# Tuning a nanobody against a Brachyspira redox-active protein

Our target was a redox-active protein from Brachyspira, possibly a single domain of it: MTLYEYLYSGFGKAEDLNCAEKMLYGANKVYELGINRNDLKLAAGFGGGMAVGITCGILTGGIMAFAKAFIEDRGHEGTLLKEIEAEYINKFNDKMNSINCDYLVEHYRDEEKGCDYLIFEAAKIFDELMEKYKDYRKN

The starting nanobody, numbered sequentially like the target: EVQLVESGGGVVQPGGSLRLSCVASRIGAFLGVMAWYRQTPGNQRDWLATINRLGRTSYADSVKGRFTVSRDNAKNTVYLQMNSLRPEDTALYYCRDLMNGYWGQGTLVTVSS

Co-folded model of the target and the binder:
């Protein structure tokens, strides 16, 4: 099961998760990242574009998941995480024309479905990158 | 639950000005990305302006240069300053919480001689 399929099935709606939480909690389940339940709460702070409408929580949530998957010890240990994050953000930005929550909700938020379109497109990119880099996982 | 309440609508002559306000009436409300829309009878709501909590703004071409969105975060209030009003600006004006999808009930602006 992919992150896209899991989120498309409705994960996170009943729990009232924000976009960052959907990405991190969903990826933790689907890719068995081993993040304990208490530590998943770190994603809560990134919703609403860090509360103020800047960097999209779909992106920051995904980045937290990539960090868990691909870092052994610390961010400066190599360049792989930066390469994956840049690829994720670039593909999302190319498709959506922004990384910022204020632009994205203005252009893509649906009255009934909320930010689902953004979440599903990001999840597809996330799944592609997890497959592309699967042999490099540390966790 | 959050209730958004628009005010400041009324009747004004062409070329006139009005200032609309939108206040969150709930204790502990947090307004993130906010927007103004307007609606004429039989039409969908048209986006006018957006403002994030840091004050970054964007405007529809039809109002750019005439309308200014602003906010006072301490008062949980968003404003729309409308200048150089035209008869085609006659509409029901709504504020919206873009993050949560909440709408206010609207305030009527009529521009006529």
């Amino acid at each position: 099961m992919t992150l896209y399929e899991y989120l498309y099935s409705g994960f996170g709606k009943a729990e009232d998760l924000n976009c960052a939480e959907k990405m991190l909690y969903g990826a933790n389940k689907v890719y068995e990242l081993g993040i304990n339940r208490n530590d998943l709460k770190l994603a809560a702070g990134f919703g609403g574009g860090m509360a103020v409408g800047i960097t999209c929580g779909i992106l920051t949530g995904g980045i937290m998941a990539f960090a868990k998957a691909f870092i052994e010890d610390r961010g400066h240990e190599g360049t792989l995480l930066k390469e994956i994050e840049a690829e994720y953000i670039n593909k999302f930005n190319d498709k959506m024309n922004s990384i910022n929550c204020d632009y994205l909700v203005e252009h893509y938020r649906d009255e009934e479905k909320g930010c689902d379109y953004l979440i599903f497109e990001a999840a597809k990119i996330f799944d592609e990158l997890m497959e592309k880099y699967k042999d490099y996982r540390k966790n | 639950e959050v209730q958004l309440v628009e005010s400041g609508g009324g009747v004004v002559q062409p070329g006139g000005s009005l200032r609309l306000s939108c206040v969150a009436s709930r204790i502990g409300a947090f307004l993130g990305v906010m927007a103004w829309y307007r609606q004429t009878p039989g039409n969908q709501r048209d986006w006018l302006a957006t403002i994030n909590r840091l004050g970054r703004t964007s405007y529809a071409d039809s109002v750019k240069g005439r309308f200014t969105v602003s906010r006072d975060n301490a008062k949980n209030t968003v404003y729309l300053q409308m200048n150089s009003l035209r008869p085609e600006d006659t509409a029901l004006y709504y504020c919206r919480d873009l993050m949560n999808g909440y709408w206010g009930q609207g305030t009527l602006v009529t521009v006529s001689s």

Every structure and effect on binding here was computed, not measured.

## F30M+L98F

We began with the binder's F30, in CDR1, which rested against target A51, and L98, in CDR3, which lay on target V105 and E106 and made a backbone hydrogen bond to R109. The F30M+L98F mutant ranked far worse than the start. It could not be placed reliably on the target, so we had no contacts to tell us which mutation was responsible.

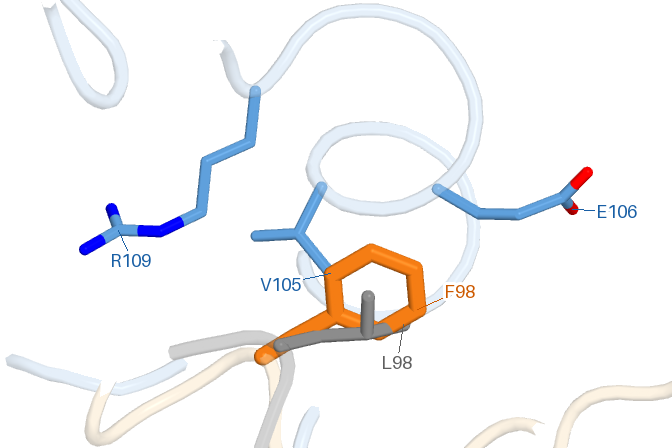
L98F beside target V105, E106 and R109, with the old side chain gray, the new one orange and target residues blue. Throughout, dashed lines are the polar contacts of just the one model drawn; the description keeps to bonds found in a majority of the models.

## N52L+L54M

Next came CDR2, where N52 hydrogen-bonded to target D102 and L54 touched target V52. With N52L+L54M, predicted binding was much weaker, and no dependable arrangement emerged. Leucine's side chain cannot hydrogen-bond to a carboxylate, which offered one plausible explanation.

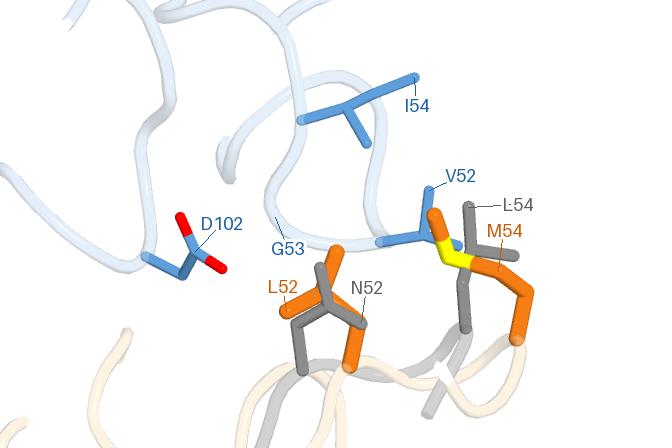
N52L+L54M near target V52, G53, I54 and D102.

## V33F+T50L

V33, in CDR1, sat against target D102 and V105, while T50, in CDR2, hydrogen-bonded to target E106. V33F+T50L ranked far below the start, and its position was uncertain. The ring may have crowded the target's helix, or E106 may have missed the threonine hydroxyl.

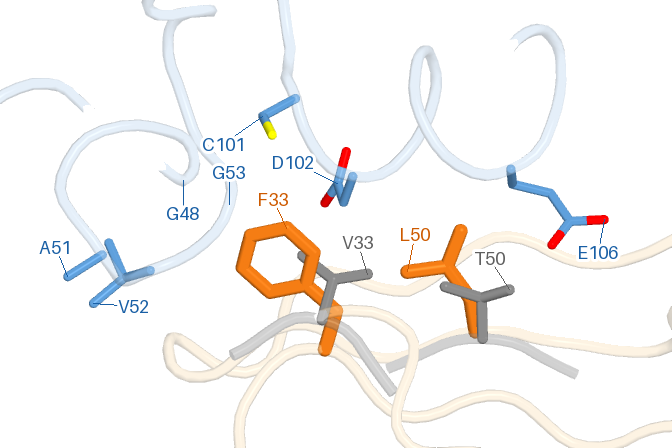
V33F+T50L near target C101, D102 and E106.

## T50H+R53L

This mutant replaced T50, the partner of target E106, along with CDR2's R53, which leaned on target V52 and bonded to it backbone to backbone. Predicted binding fell sharply. Without a trustworthy model of the complex, we could not separate the two mutations.

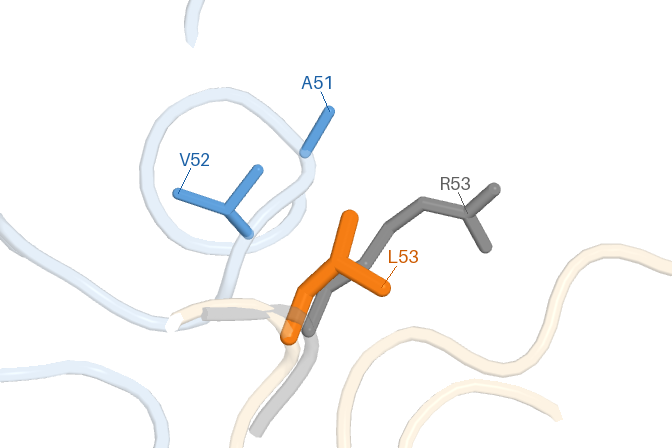
R53L beside target A51 and V52.

## L54F+M99Q

L54 touched target V52. Over in CDR3, M99 nestled against target G48, C101 and V105, its backbone bonded to R109. L54F+M99Q ranked much worse and had no convincing placement. A polar amide may have suited that largely nonpolar patch poorly, though the new ring could also have contributed.

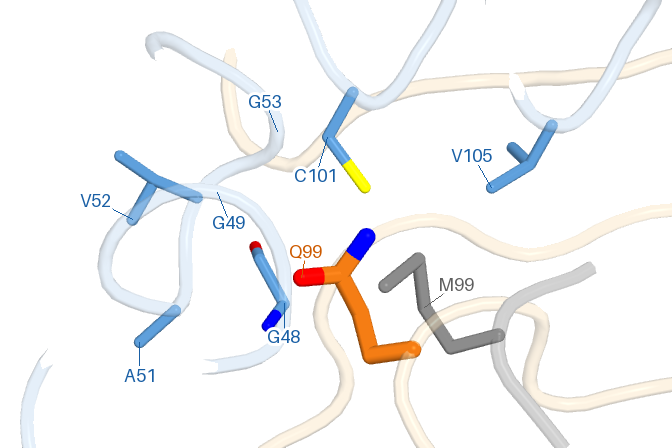
M99Q near target G48, C101 and V105.

## R96K+M99L

Now consider R96 in CDR3, which formed a salt bridge with target E111 but also lay near the target's positively charged R109. It changed together with M99, the residue against G48, C101 and V105.

R96K+M99L ranked better and became the best design so far. K96 kept the salt bridge without the close approach to R109. L99 no longer touched C101, but retained G48, V105 and the backbone bond. Reduced repulsion was a likely reason for the gain, although neither mutation was tested alone.

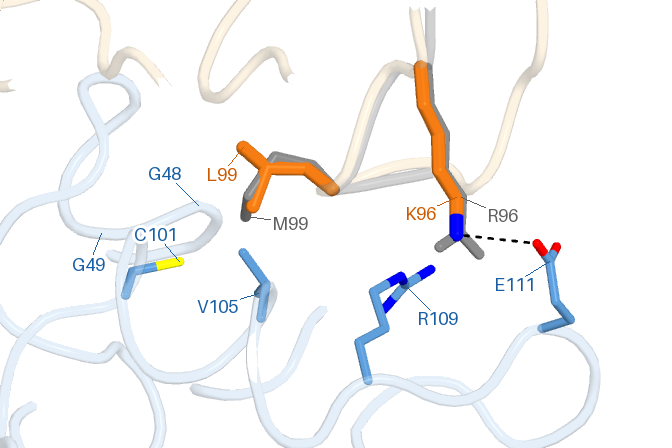
R96K+M99L near target G48, V105, R109 and E111.

## R53K+R56G

With K96 and L99 carried forward, we returned to CDR2. R53 contacted target V52, and R56 lay against target N100 while forming a salt bridge with D102. For R53K+R56G, predicted binding was far weaker than for the best design so far.

K53 preserved the arginine's contacts, but G56 had no lasting hold on the target. The binder's T50 and S58 also lost their hydrogen bonds to E106, suggesting that removing the salt bridge had loosened the neighbouring interface.

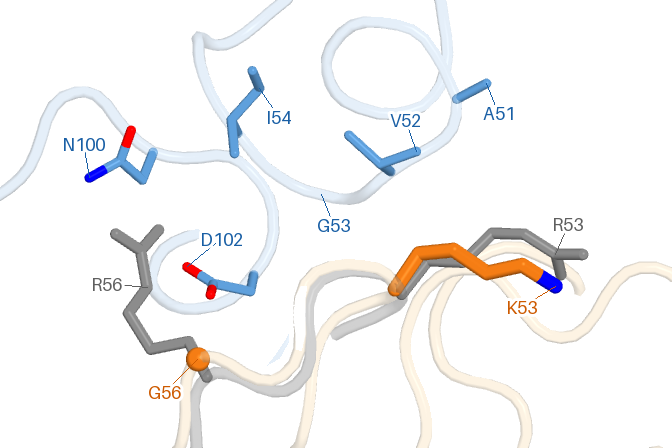
R53K+R56G near target V52, N100 and D102.

## V33I+L99M

In the best design so far, V33 touched target D102, and L99 touched G48 and V105. V33I+L99M left the ranking essentially unchanged and was not kept.

I33 additionally reached target G53, C101 and V105, and the binder's N52 gained a hydrogen bond to the G53 backbone. M99 kept V105 and the backbone bond to R109 but lost G48. The changes may have offset each other, or simply mattered little.

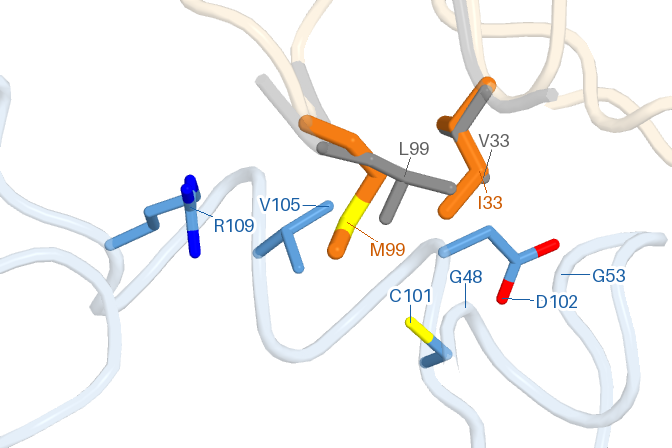
V33I+L99M near target G48, G53, D102 and V105.

## R56K+L98I

Here R56, against target N100 and D102, became lysine, and L98, against V105 and E106, became isoleucine. The mutant ranked far worse. K56 still paired with D102 but no longer touched N100, while I98 kept V105 and the R109 bond but lost E106. Apparently, preserving charge and hydrophobicity was not enough, and shape mattered at one or both positions.

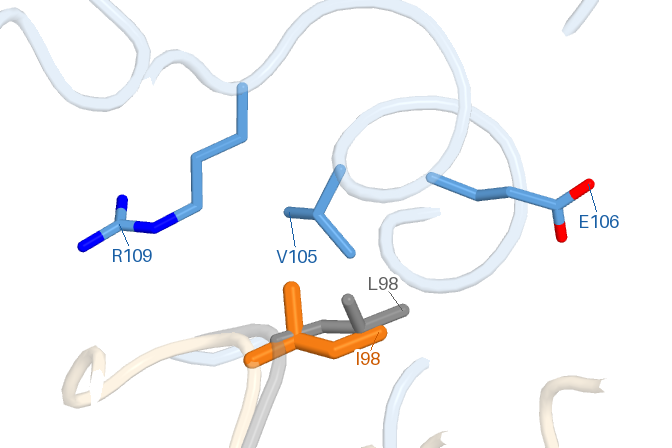
L98I beside target V105, E106 and R109.

## N52K+N100W

The binder's N52 hydrogen-bonded to target D102, and its own N100, in CDR3, only grazed target R109. N52K+N100W gave much weaker predicted binding, with no reliable orientation on the target. Lysine could in principle pair with aspartate, but its length, or the tryptophan's bulk, may have prevented a fit.

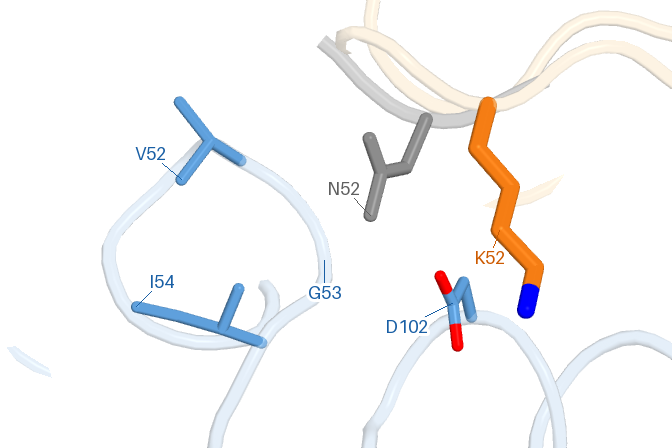
N52K near target V52, G53 and D102.

## N52L+L99Q

This pair exchanged N52, the partner of target D102, and L99, which sat on G48 and V105. It ranked far behind the best design so far, and its placement was unresolved. Either mutation could have been a mismatch: one offered a hydrocarbon to a charged group, the other an amide to a nonpolar patch.

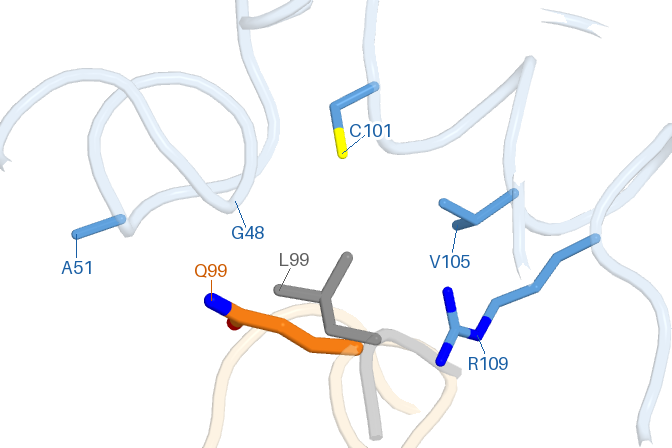
L99Q, laid onto the earlier design's pose, near target G48, C101 and V105.

## L54P+L99F

L54 met target V52, and L99 met G48 and V105. After L54P+L99F, predicted binding dropped steeply, and no credible complex was obtained. Proline may have distorted CDR2 beside R53's backbone bond, or phenylalanine may have been too large for position 99.

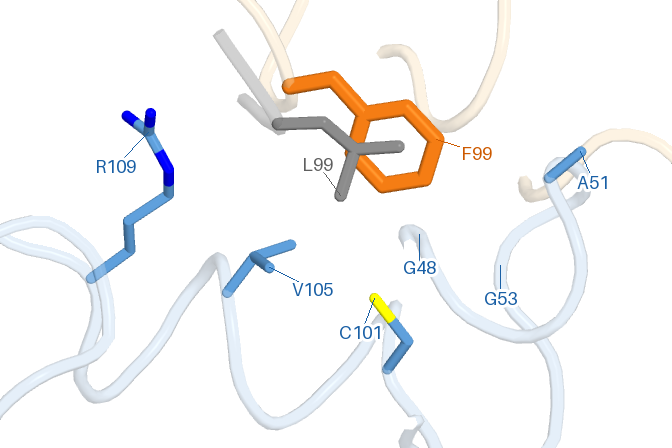
L99F near target G48, C101 and V105.

## L99I+G101L

Now take L99, on target G48 and V105, together with the binder's G101, a CDR3 residue that merely brushed target R109 and E111. L99I+G101L ranked far better, making it the best design so far.

I99 gave up G48 but kept V105 and the backbone bond to R109. L101 now packed against R109 and E111. Remember that charged side chains have hydrocarbon stems, which a leucine can cover. That added packing probably helped, though we could not separate it from the effect of I99.

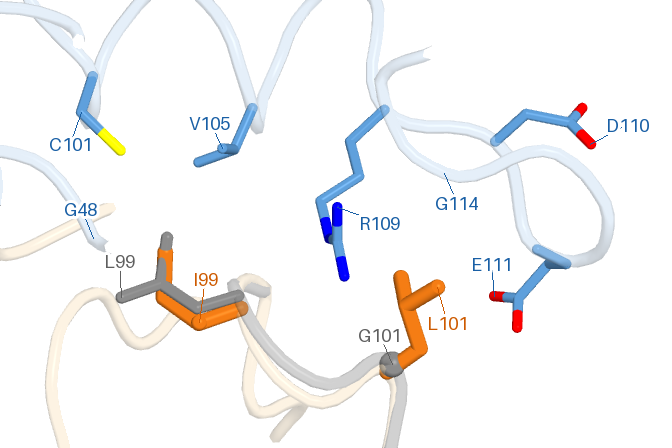
L99I+G101L near target V105, R109 and E111.

## L98D+I99V

The design now carried K96, I99 and L101. Its L98 lay on target V105 and E106, and I99 also touched V105. Predicted binding was far weaker for L98D+I99V.

Both backbone bonds to R109 survived, but D98 put a negative charge beside E106, and the shorter V99 no longer reached V105. The binder's Y37 gained a hydrogen bond to E106, while S58 lost its own and K96 lost its salt bridge to E111. Repulsion and poorer packing probably both contributed.

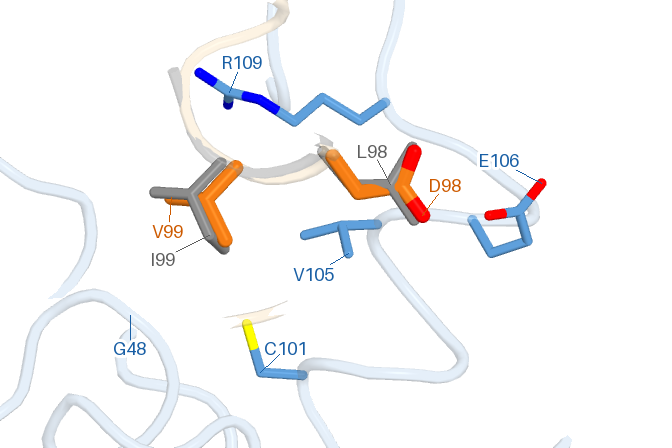
L98D+I99V near target V105, E106 and R109.

## N52D+R53Y

Back in CDR2, N52 hydrogen-bonded to target D102, and R53 contacted target V52. N52D+R53Y ranked much worse than the best design so far.

Y53 maintained the arginine's contacts, whereas D52 faced D102 with a like charge and no hydrogen bond. The binder's R56 left target N100 and gained a bond to the G53 backbone. Repulsion between the aspartates seemed the likeliest cause.

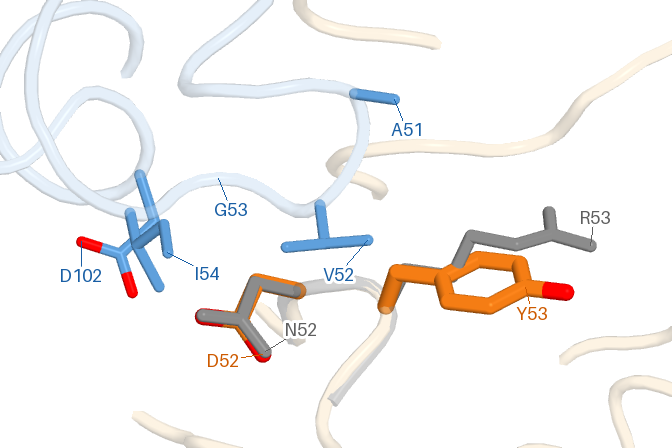
N52D+R53Y near target V52, G53 and D102.

## T50N+L101I

T50 hydrogen-bonded to target E106, and L101 covered target R109 and E111. With T50N+L101I, predicted binding was weaker. I101 touched the same residues as leucine, but N50 bonded to the D102 backbone instead of E106, and the binder's S58 also let go of E106. Losing those hydroxyl bonds may explain the decline.

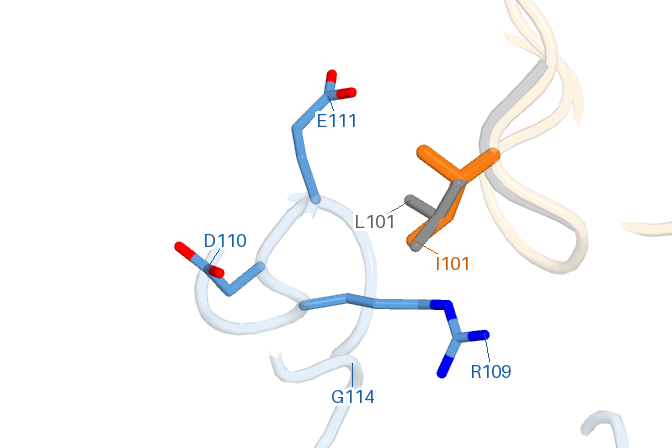
L101I beside target R109, D110 and E111.

## R53H+L54F

R53 and L54 both rested on target V52, with R53 also bonded to its backbone. R53H+L54F ranked far worse. Both new side chains touched V52, F54 also reached target I54, and the binder's I99 picked up G48. However, the backbone bond was gone, hinting that the rings had shifted the loop at a cost the extra packing could not repay.

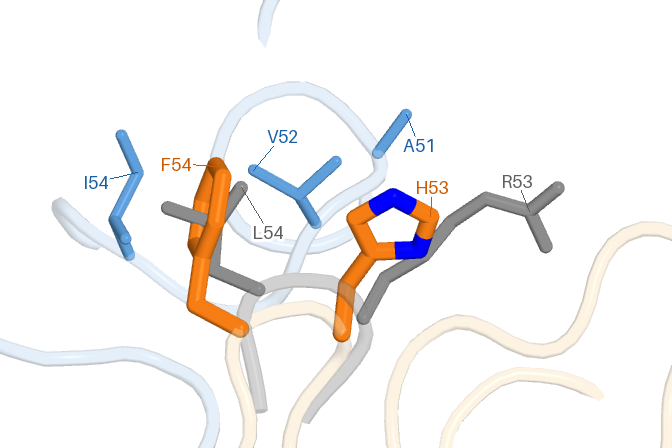
R53H+L54F near target A51, V52 and I54.

## What the predictions favored

The best design overall carried R96K+M99I+G101L, all in CDR3. It ranked far better than the start, and its predicted interface was moderately confident.

Its sequence was: EVQLVESGGGVVQPGGSLRLSCVASRIGAFLGVMAWYRQTPGNQRDWLATINRLGRTSYADSVKGRFTVSRDNAKNTVYLQMNSLRPEDTALYYCKDLINLYWGQGTLVTVSS

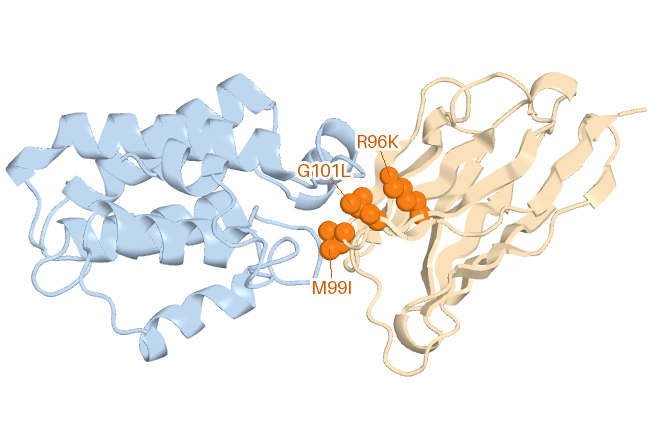
The whole final complex, with the target pale blue, the binder pale orange and side chains that differ from the start as orange spheres.

So what did this target want? Mutations came in pairs, so each preference is an inference. Around the target's acidic helix, the predictions favored polar partners: binder N52 and R56 for D102, and the hydroxyls of T50 and S58 for E106, with W47 packed alongside. Nearby, binder F30 covered target A51, while R53 and L54 held target V52, helped by a backbone bond.

Over target V105, they favored medium-sized nonpolar side chains: valine or isoleucine at binder position 33, leucine at 98, and isoleucine, leucine or methionine at 99, with the backbones of 98 and 99 bonded to target R109. At the adjoining target loop, they favored binder K96 and W103 bonded to E111, and L101 lying across R109 and E111.

The things to avoid were negative charges beside target D102 or E106, loss of those residues' polar partners, and probably a positive charge crowding R109. Every mutant that introduced an aromatic ring also ranked far worse, so the predictions favored a close aliphatic fit over added bulk.